Engineer: The target is a bacterial CheW-like domain-containing protein: MEENKILNKKIDKEQNTLRNQNILFQGIAFYLDDNIYTLDVMYIRSIITVKKIFRVPNTTEKVLGVLNLRGSILPVYSLKMILELDDPLKNQNVITDEEKFIIMVNKDKDVFGIMIDSIYKKIVATNENYREGNFLKQWAKNFIFGGVLLDEDKEILVINIENMLKYMISLK

The starting design is a 77-residue minibinder: DKELEKLKAKKSLTKEELIAHFEKVLSDYSPNILKMMREFVRLAFLFNDEPMSDEDRDELIENSYEFFKDVKEEEKQ

Structure prediction before any mutation:
């Protein structure tokens, strides 16, 4: 009798925990310099290592160039420059032998790469760790970010891919 | 060769002129190569409608042919 009561309490507690955790989305978290960012995994087609990137002149510093990915052209953007950070890779004629990664983003008909420094981990956004909206008091671009995740004591900035695309297209 | 030199002699290179160049010189290649070259040119003019400087024009032509070589080598495999 006592053992069944204890087991039932454990089961109820576990079920309540699962019911109270609403998964909002899953993302791949990554570094740009010392800060951590993420975007919803539903927009990620793949993550590749840096291949030879050919500069396209007459563009902005946000465009690193293009690469050939198995017979498909991939435009590659500097996420650092999009976020108004500095990127030492900007304006280089050819980018090769970088120990960085490119996230292939697929949104509607748009397929492009964004350059990141390194992968942090897969992250799960829930009602308990995610705050939607503009909570950024720092100098970062607020309208590109959809919210903030807290992973223990680390803040992770969530990129709103639709707003990022609007920002990229609107720039001259 | 002659088509490339004519292109380089132009002071004001437009997107349409560069696309027409690649459509002419790459007509015997796969439609995919031509599509990739059109995207290369489209990106070059996406953020700037102004005529290119001579330096940017020459770099665009050179880099587009280097990209074309890379694509062609991969297609052989």
């Amino acid at each position: 009798m006592e053992e069944n009561k204890i087991l039932n309490k454990k089961i109820d507690k576990e079920q309540n925990t699962l019911r109270n955790q609403n998964i909002l989305f899953q993302g791949i978290a990554f570094y740009l310099d010392d800060n951590i960012y993420t975007l919803d995994v539903m927009y990620i087609r793949s993550i590749i290592t840096v291949k030879k990137i050919f500069r396209v002149p007459n563009t902005t510093e946000k465009v690193l160039g293009v690469l050939n990915l198995r017979g498909s052209i991939l435009p590659v953007y500097s996420l650092k420059m999009i976020l108004e950070l500095d990127d030492p890779l900007k304006n280089q004629n050819v980018i090769t032998d970088e120990e960085k990664f490119i996230i292939m983003v697929n949104k509607d008909k748009d397929v492009f790469g964004i350059m990141i420094d390194s992968i942090y981990k897969k992250i799960v956004a829930t009602n308990e760790n995610y705050r939607e909206g503009n909570f950024l008091k720092q100098w970062a671009k607020n309208f590109i970010f959809g919210g903030v995740l807290l992973d223990e004591d680390k803040e992770i900035l969530v990129i709103n891919i639709e707003n990022m695309l609007k920002y990229m297209i609107s720039l001259k | 060769d002659k088509e490339l030199e004519k292109l380089k002699a132009k002071k004001s290179l437009t997107k349409e002129e560069l696309i027409a160049h690649f459509e002419k010189v790459l007509s015997d290649y796969s439609p995919n190569i031509l599509k990739m070259m059109r995207e290369f040119v489209r990106l070059a003019f996406l953020f700037n409608d102004e005529p290119m400087s001579d330096e940017d024009r020459d770099e665009l032509i050179e880099n587009s042919y280097e990209f074309f070589k890379d694509v062609k080598e991969e297609e052989k495999q």

How does it sit?

Analyst: All structures and binding effects here are computed, not observed. The binder uses helices 3 and 4 and the loop between them. Its F40 and F67 cover target V66 and I73, while its M36 lies beside target N68 and G71 to I73. Binder residues also surround the target loop from F54 to T60, with E59 forming a salt bridge to target R55.

Engineer: Binder M36, in helix 3, rests against target N68, G71, S72 and I73. Does M36F make it bind better?

Analyst: Yes, predicted binding goes up, and this candidate becomes the running best. F36 touches only I73, and binder N32 loses its hydrogen bond to target G71, but binder F47 gains contact with target M168. A rigid ring may suit I73 better than flexible methionine does.

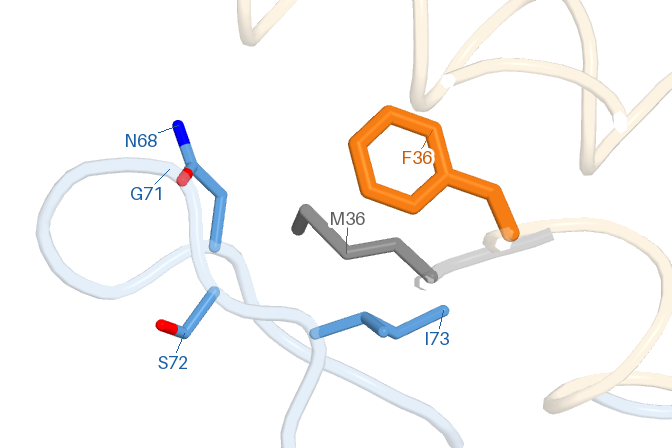
M36F beside target N68, G71, S72 and I73, with the old side chain gray, the new one orange and target residues blue. Dashes in these pictures mark polar contacts in a single prediction; the text follows the consensus of the predictions, so the two can differ.

Engineer: Binder F40 covers target V56, V66 and I73, A44's backbone hydrogen-bonds to target N58, and M52 leans on N58. Would F40R, A44K and M52Q together be worth keeping?

Analyst: No, predicted binding declines sharply, and no reliable placement emerges. Putting arginine into a hydrophobic patch is a plausible cause, though the mutations aren't separated.

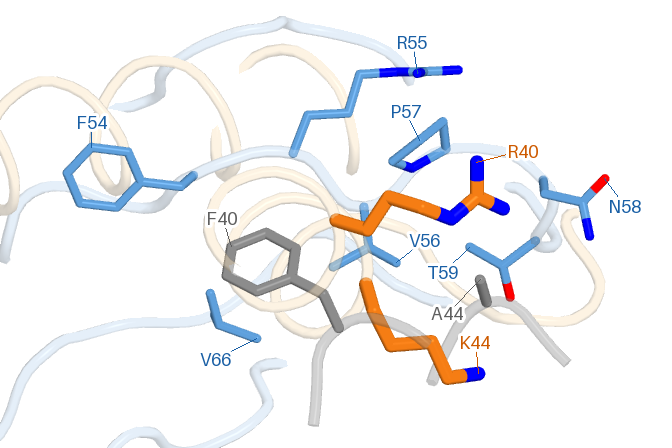
F40R and A44K laid onto the earlier pose, near target F54 to T59 and V66.

Engineer: Binder E50, in the loop, only grazes target N58. How does E50G look?

Analyst: Unremarkable, with predicted binding about unchanged, so the running best stays. G50 makes no lasting contact, and binder N48 loses its hydrogen bond to the N58 backbone. The glutamate apparently contributes little.

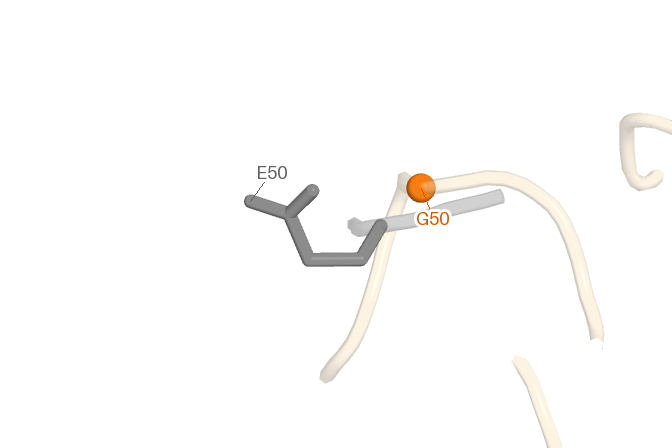
E50G, with no target residue close enough to draw.

Engineer: Binder L46 brushes target Y77, E59 pairs with target R55 and lies against P57, and V71 touches target N68. Does a candidate with L46T, E59A and V71I outperform the running best?

Analyst: It is predicted to underperform badly, with no trustworthy pose. Alanine cannot keep the salt bridge, which may matter, but either other mutation could share the blame.

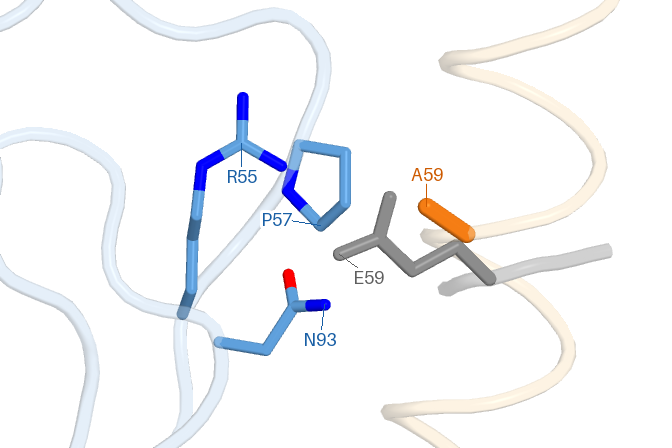
E59A near target R55, P57 and N93.

Engineer: Binder A44, in helix 3, bonds to target N58 through its backbone. Weaker or stronger with A44P?

Analyst: Much weaker, by prediction, and the complex is no longer modelled with confidence. Proline lacks the amide hydrogen a helix needs, so it probably distorts this stretch beside the target loop.

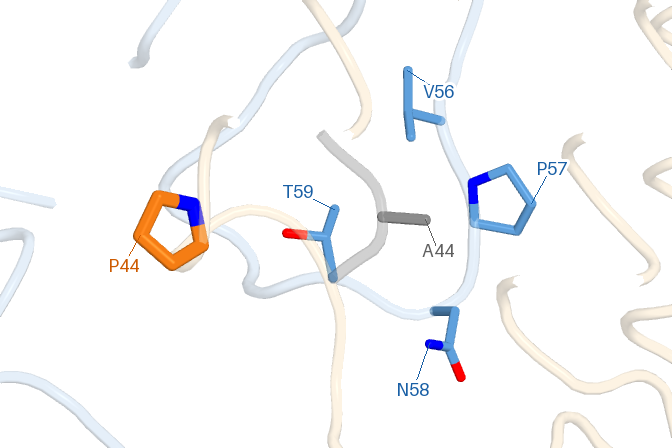
A44P laid onto the earlier pose, beside target V56 to T59.

Engineer: Binder L43 sits against target V56 and P75, and its backbone hydrogen-bonds to target T59. Is the L43E variant a weaker or stronger partner?

Analyst: Far weaker, it appears from the prediction, which finds no dependable arrangement. A carboxylate here would probably lose its surrounding water with no compensating charge among those hydrophobic neighbours.

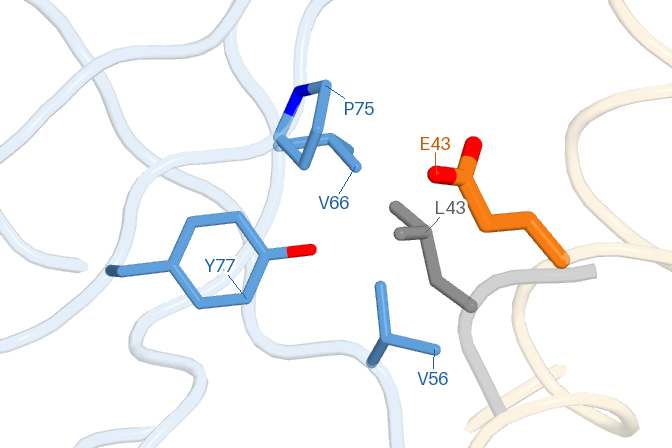
L43E among target V56, V66, P75 and Y77.

Engineer: Binder F47, in the loop, contacts target T60, V63 and M168. Does F47L improve binding?

Analyst: No, it is predicted to bind much worse, and its position on the target becomes uncertain. Leucine is also hydrophobic, so the ring's size and flat shape seem to matter.

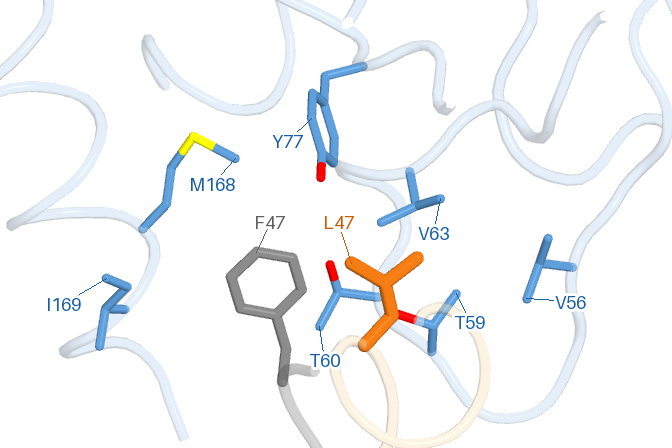
F47L laid onto the earlier pose, near target T60, V63, Y77 and M168.

Engineer: Binder L43 touches target V56, P75 and T59, A44 bonds to target N58, and D56 in helix 4 meets target P57 and N58. Would L43M, A44Q and D56E be worth adopting?

Analyst: No, computed binding falls steeply, leaving no convincing pose. All three side chains get longer and might crowd the target loop, but none can be singled out.

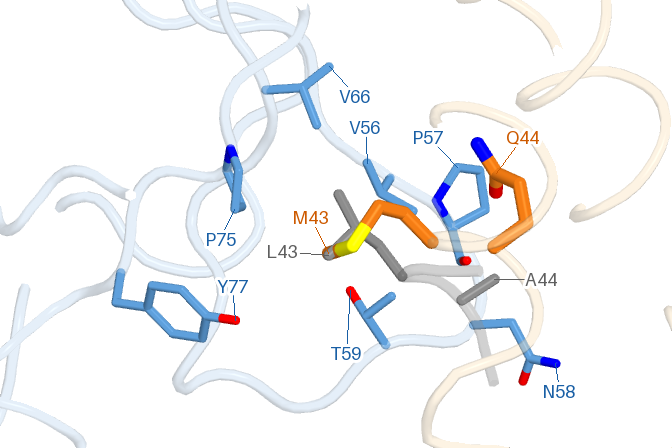
L43M and A44Q near target V56 to T59, V66 and P75.

Engineer: Binder N48, in the loop, hydrogen-bonds to the backbone of target N58. How does N48F look?

Analyst: Poor; predicted binding deteriorates greatly, and the docking is unresolved. Phenylalanine cannot make that bond. Since E50G loses it at little cost, though, the ring's bulk or nonpolar character may also be at fault.

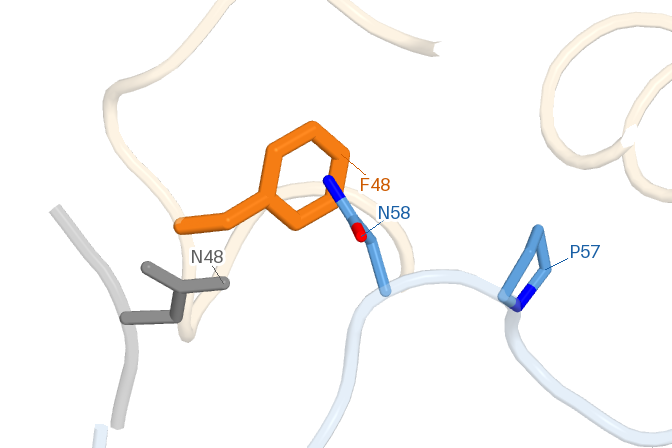
N48F beside target P57 and N58.

Engineer: Binder K10 in helix 1 and F68 in helix 4 have no steady target contact, and L46 just reaches target Y77. Does K10G with L46K and F68M beat the running best?

Analyst: It does in the prediction, and all three mutations carry forward. K46 hydrogen-bonds to Y77, G10 and M68 stay off the interface, and binder A44 loses its bond to target N58. Lysine's reach toward the tyrosine hydroxyl could explain the gain, but it isn't tested alone.

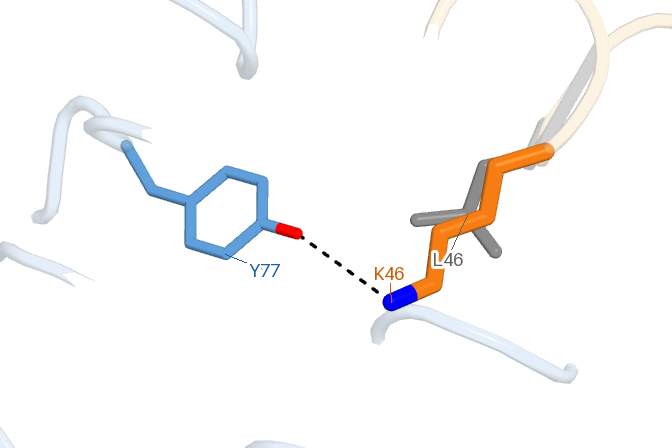
L46K beside target Y77.

Engineer: Binder F40 covers target V56, V66 and I73, N48 bonds to target N58, and D70 rests on target F54. Weaker or stronger with F40M, N48F and D70E?

Analyst: Predicted to be much weaker. M40 keeps V56 and V66 but loses I73. F48 lies against target N58, T59 and T60, and E70 adds a salt bridge to target K52. Those additions don't rescue the candidate. N48F is a suspect, given its earlier result alone, though thinner coverage at position 40 may contribute.

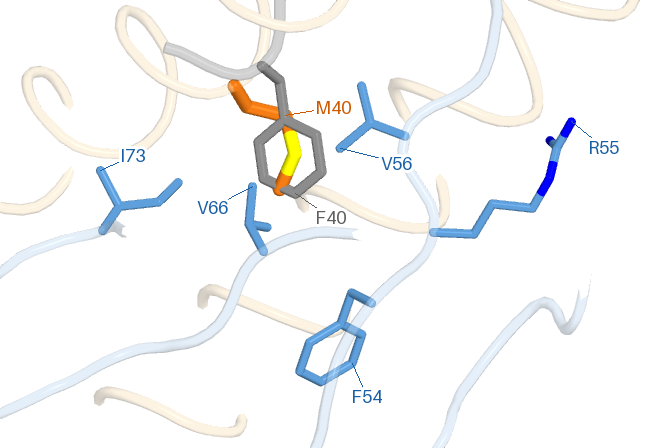
F40M near target F54, V56, V66 and I73.

Engineer: Binder F36 touches only target I73. Is the F36Q variant a weaker or stronger partner?

Analyst: Stronger, the prediction suggests, and it becomes the running best. Q36 hydrogen-bonds to target N68 and the backbones of G71 and I73, while lying against S72 and I73. Binder N32 and A44 regain their bonds to target G71 and N58. An amide both donates and accepts hydrogen bonds, so it probably satisfies polar groups that phenylalanine and methionine can only cover.

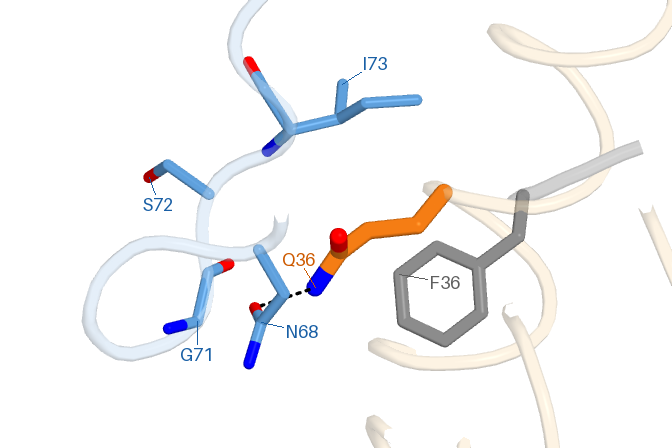
F36Q beside target N68, G71, S72 and I73.

Engineer: Binder L43 now touches just target V56. Does L43F raise binding?

Analyst: No, predicted binding stays about the same, so leucine remains. F43 reaches target V56, V63, V66 and P75. The site seems to accept a larger hydrophobic group without rewarding the extra contact.

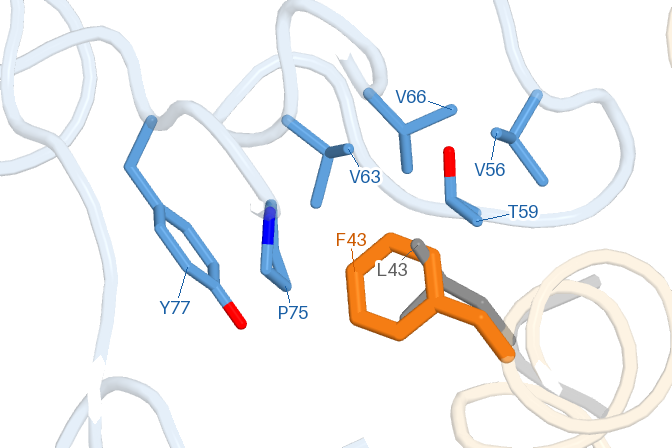
L43F among target V56, V63, V66 and P75.

Engineer: Binder A9 in helix 1, S12 in a loop and K72 in helix 4 all lack steady target contacts. Would A9S, S12A and K72I be worth keeping?

Analyst: No, predicted binding declines heavily. The new residues make no steady contact either. Binder F40 and L43 gain some packing, while N32 and Q36 lose their bonds to the backbones of target G71 and I73, respectively. An indirect shift in the binder is possible, but the contacts don't show how these mutations would cause it.

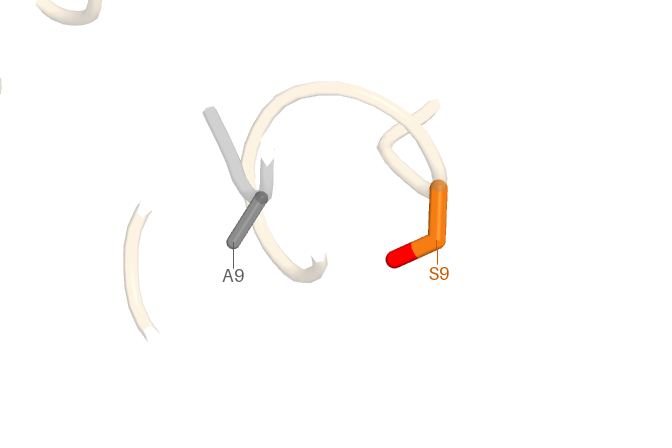
A9S with the old binder laid onto the new pose, and no target residue close enough to draw.

Engineer: Binder L43 touches target V56, M52 touches target N58, and N63 in helix 4 hydrogen-bonds to target N93 and the R55 backbone. How do L43R, M52L and N63D look?

Analyst: Poor, with a large predicted loss and no credible binding geometry. A charge at position 43 recalls L43E, and aspartate lacks asparagine's hydrogen-bond donor. Either could hurt, as could the change at 52.

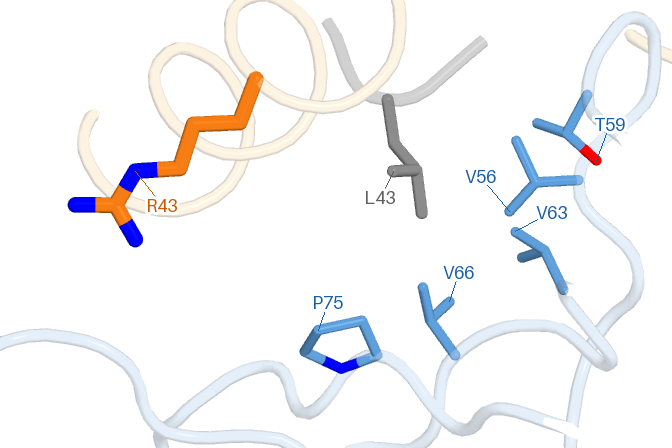
L43R laid onto the earlier pose, near target V56, V63, V66 and P75.

Engineer: Binder Q36 bonds to target N68, G71 and I73 and lies against S72. Does Q36H outperform the running best?

Analyst: It underperforms in the prediction, so glutamine stays. H36 merely skims G71 and I73, and binder N32 loses its bond to G71, although K46 bonds to target Y77. Histidine is polar too, but its shorter, stiffer side chain probably cannot reproduce the amide's geometry.

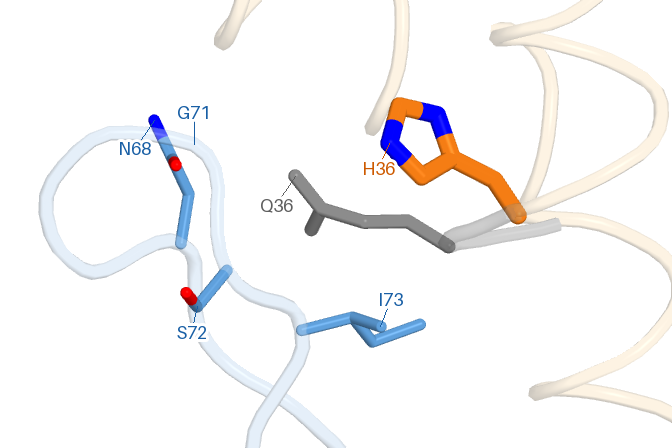
Q36H beside target N68, G71, S72 and I73.

Engineer: Which design is best overall?

Analyst: The F36Q candidate, which differs from the start by K10G, M36Q, L46K and F68M. It is predicted to bind far better than the start, with a confidently modelled interface.

Its sequence is: DKELEKLKAGKSLTKEELIAHFEKVLSDYSPNILKQMREFVRLAFKFNDEPMSDEDRDELIENSYEFMKDVKEEEKQ

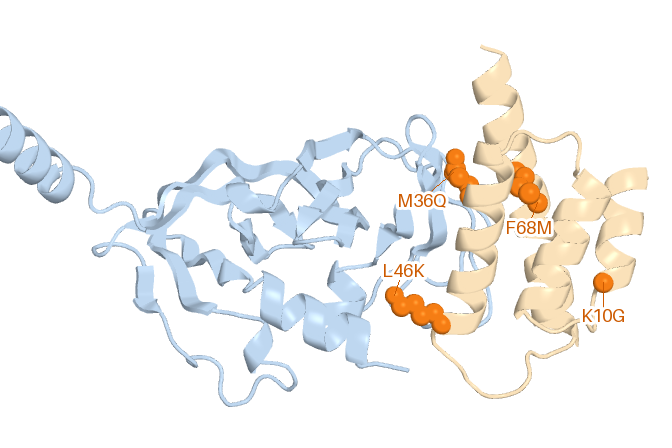
The final complex, with the target pale blue, the binder pale orange and side chains differing from the start as orange spheres.

Engineer: What does this target want from a binder?

Analyst: The predictions favor a hydrophobic centre with well-placed polar groups around it. Binder F40, L43 and F67 cover the patch around target V56, V66 and I73, with leucine or phenylalanine serving at 43. Position 47 prefers phenylalanine to leucine against target T60 and V63. Glutamine does best of the residues tried at 36, bonding to target N68 and the nearby backbone.

Around target R55 to N58, the favored design keeps binder A44, N48, E59 and N63, although the last two are only changed alongside other mutations. The case for K46 is similarly indirect, and its bond to target Y77 is absent from the final model.

The predictions argue against charge at 43 and probably 40, proline at 44, phenylalanine at 48 and histidine at 36. They also caution against assuming that more contacts mean better binding, or that residues off the interface are free to change.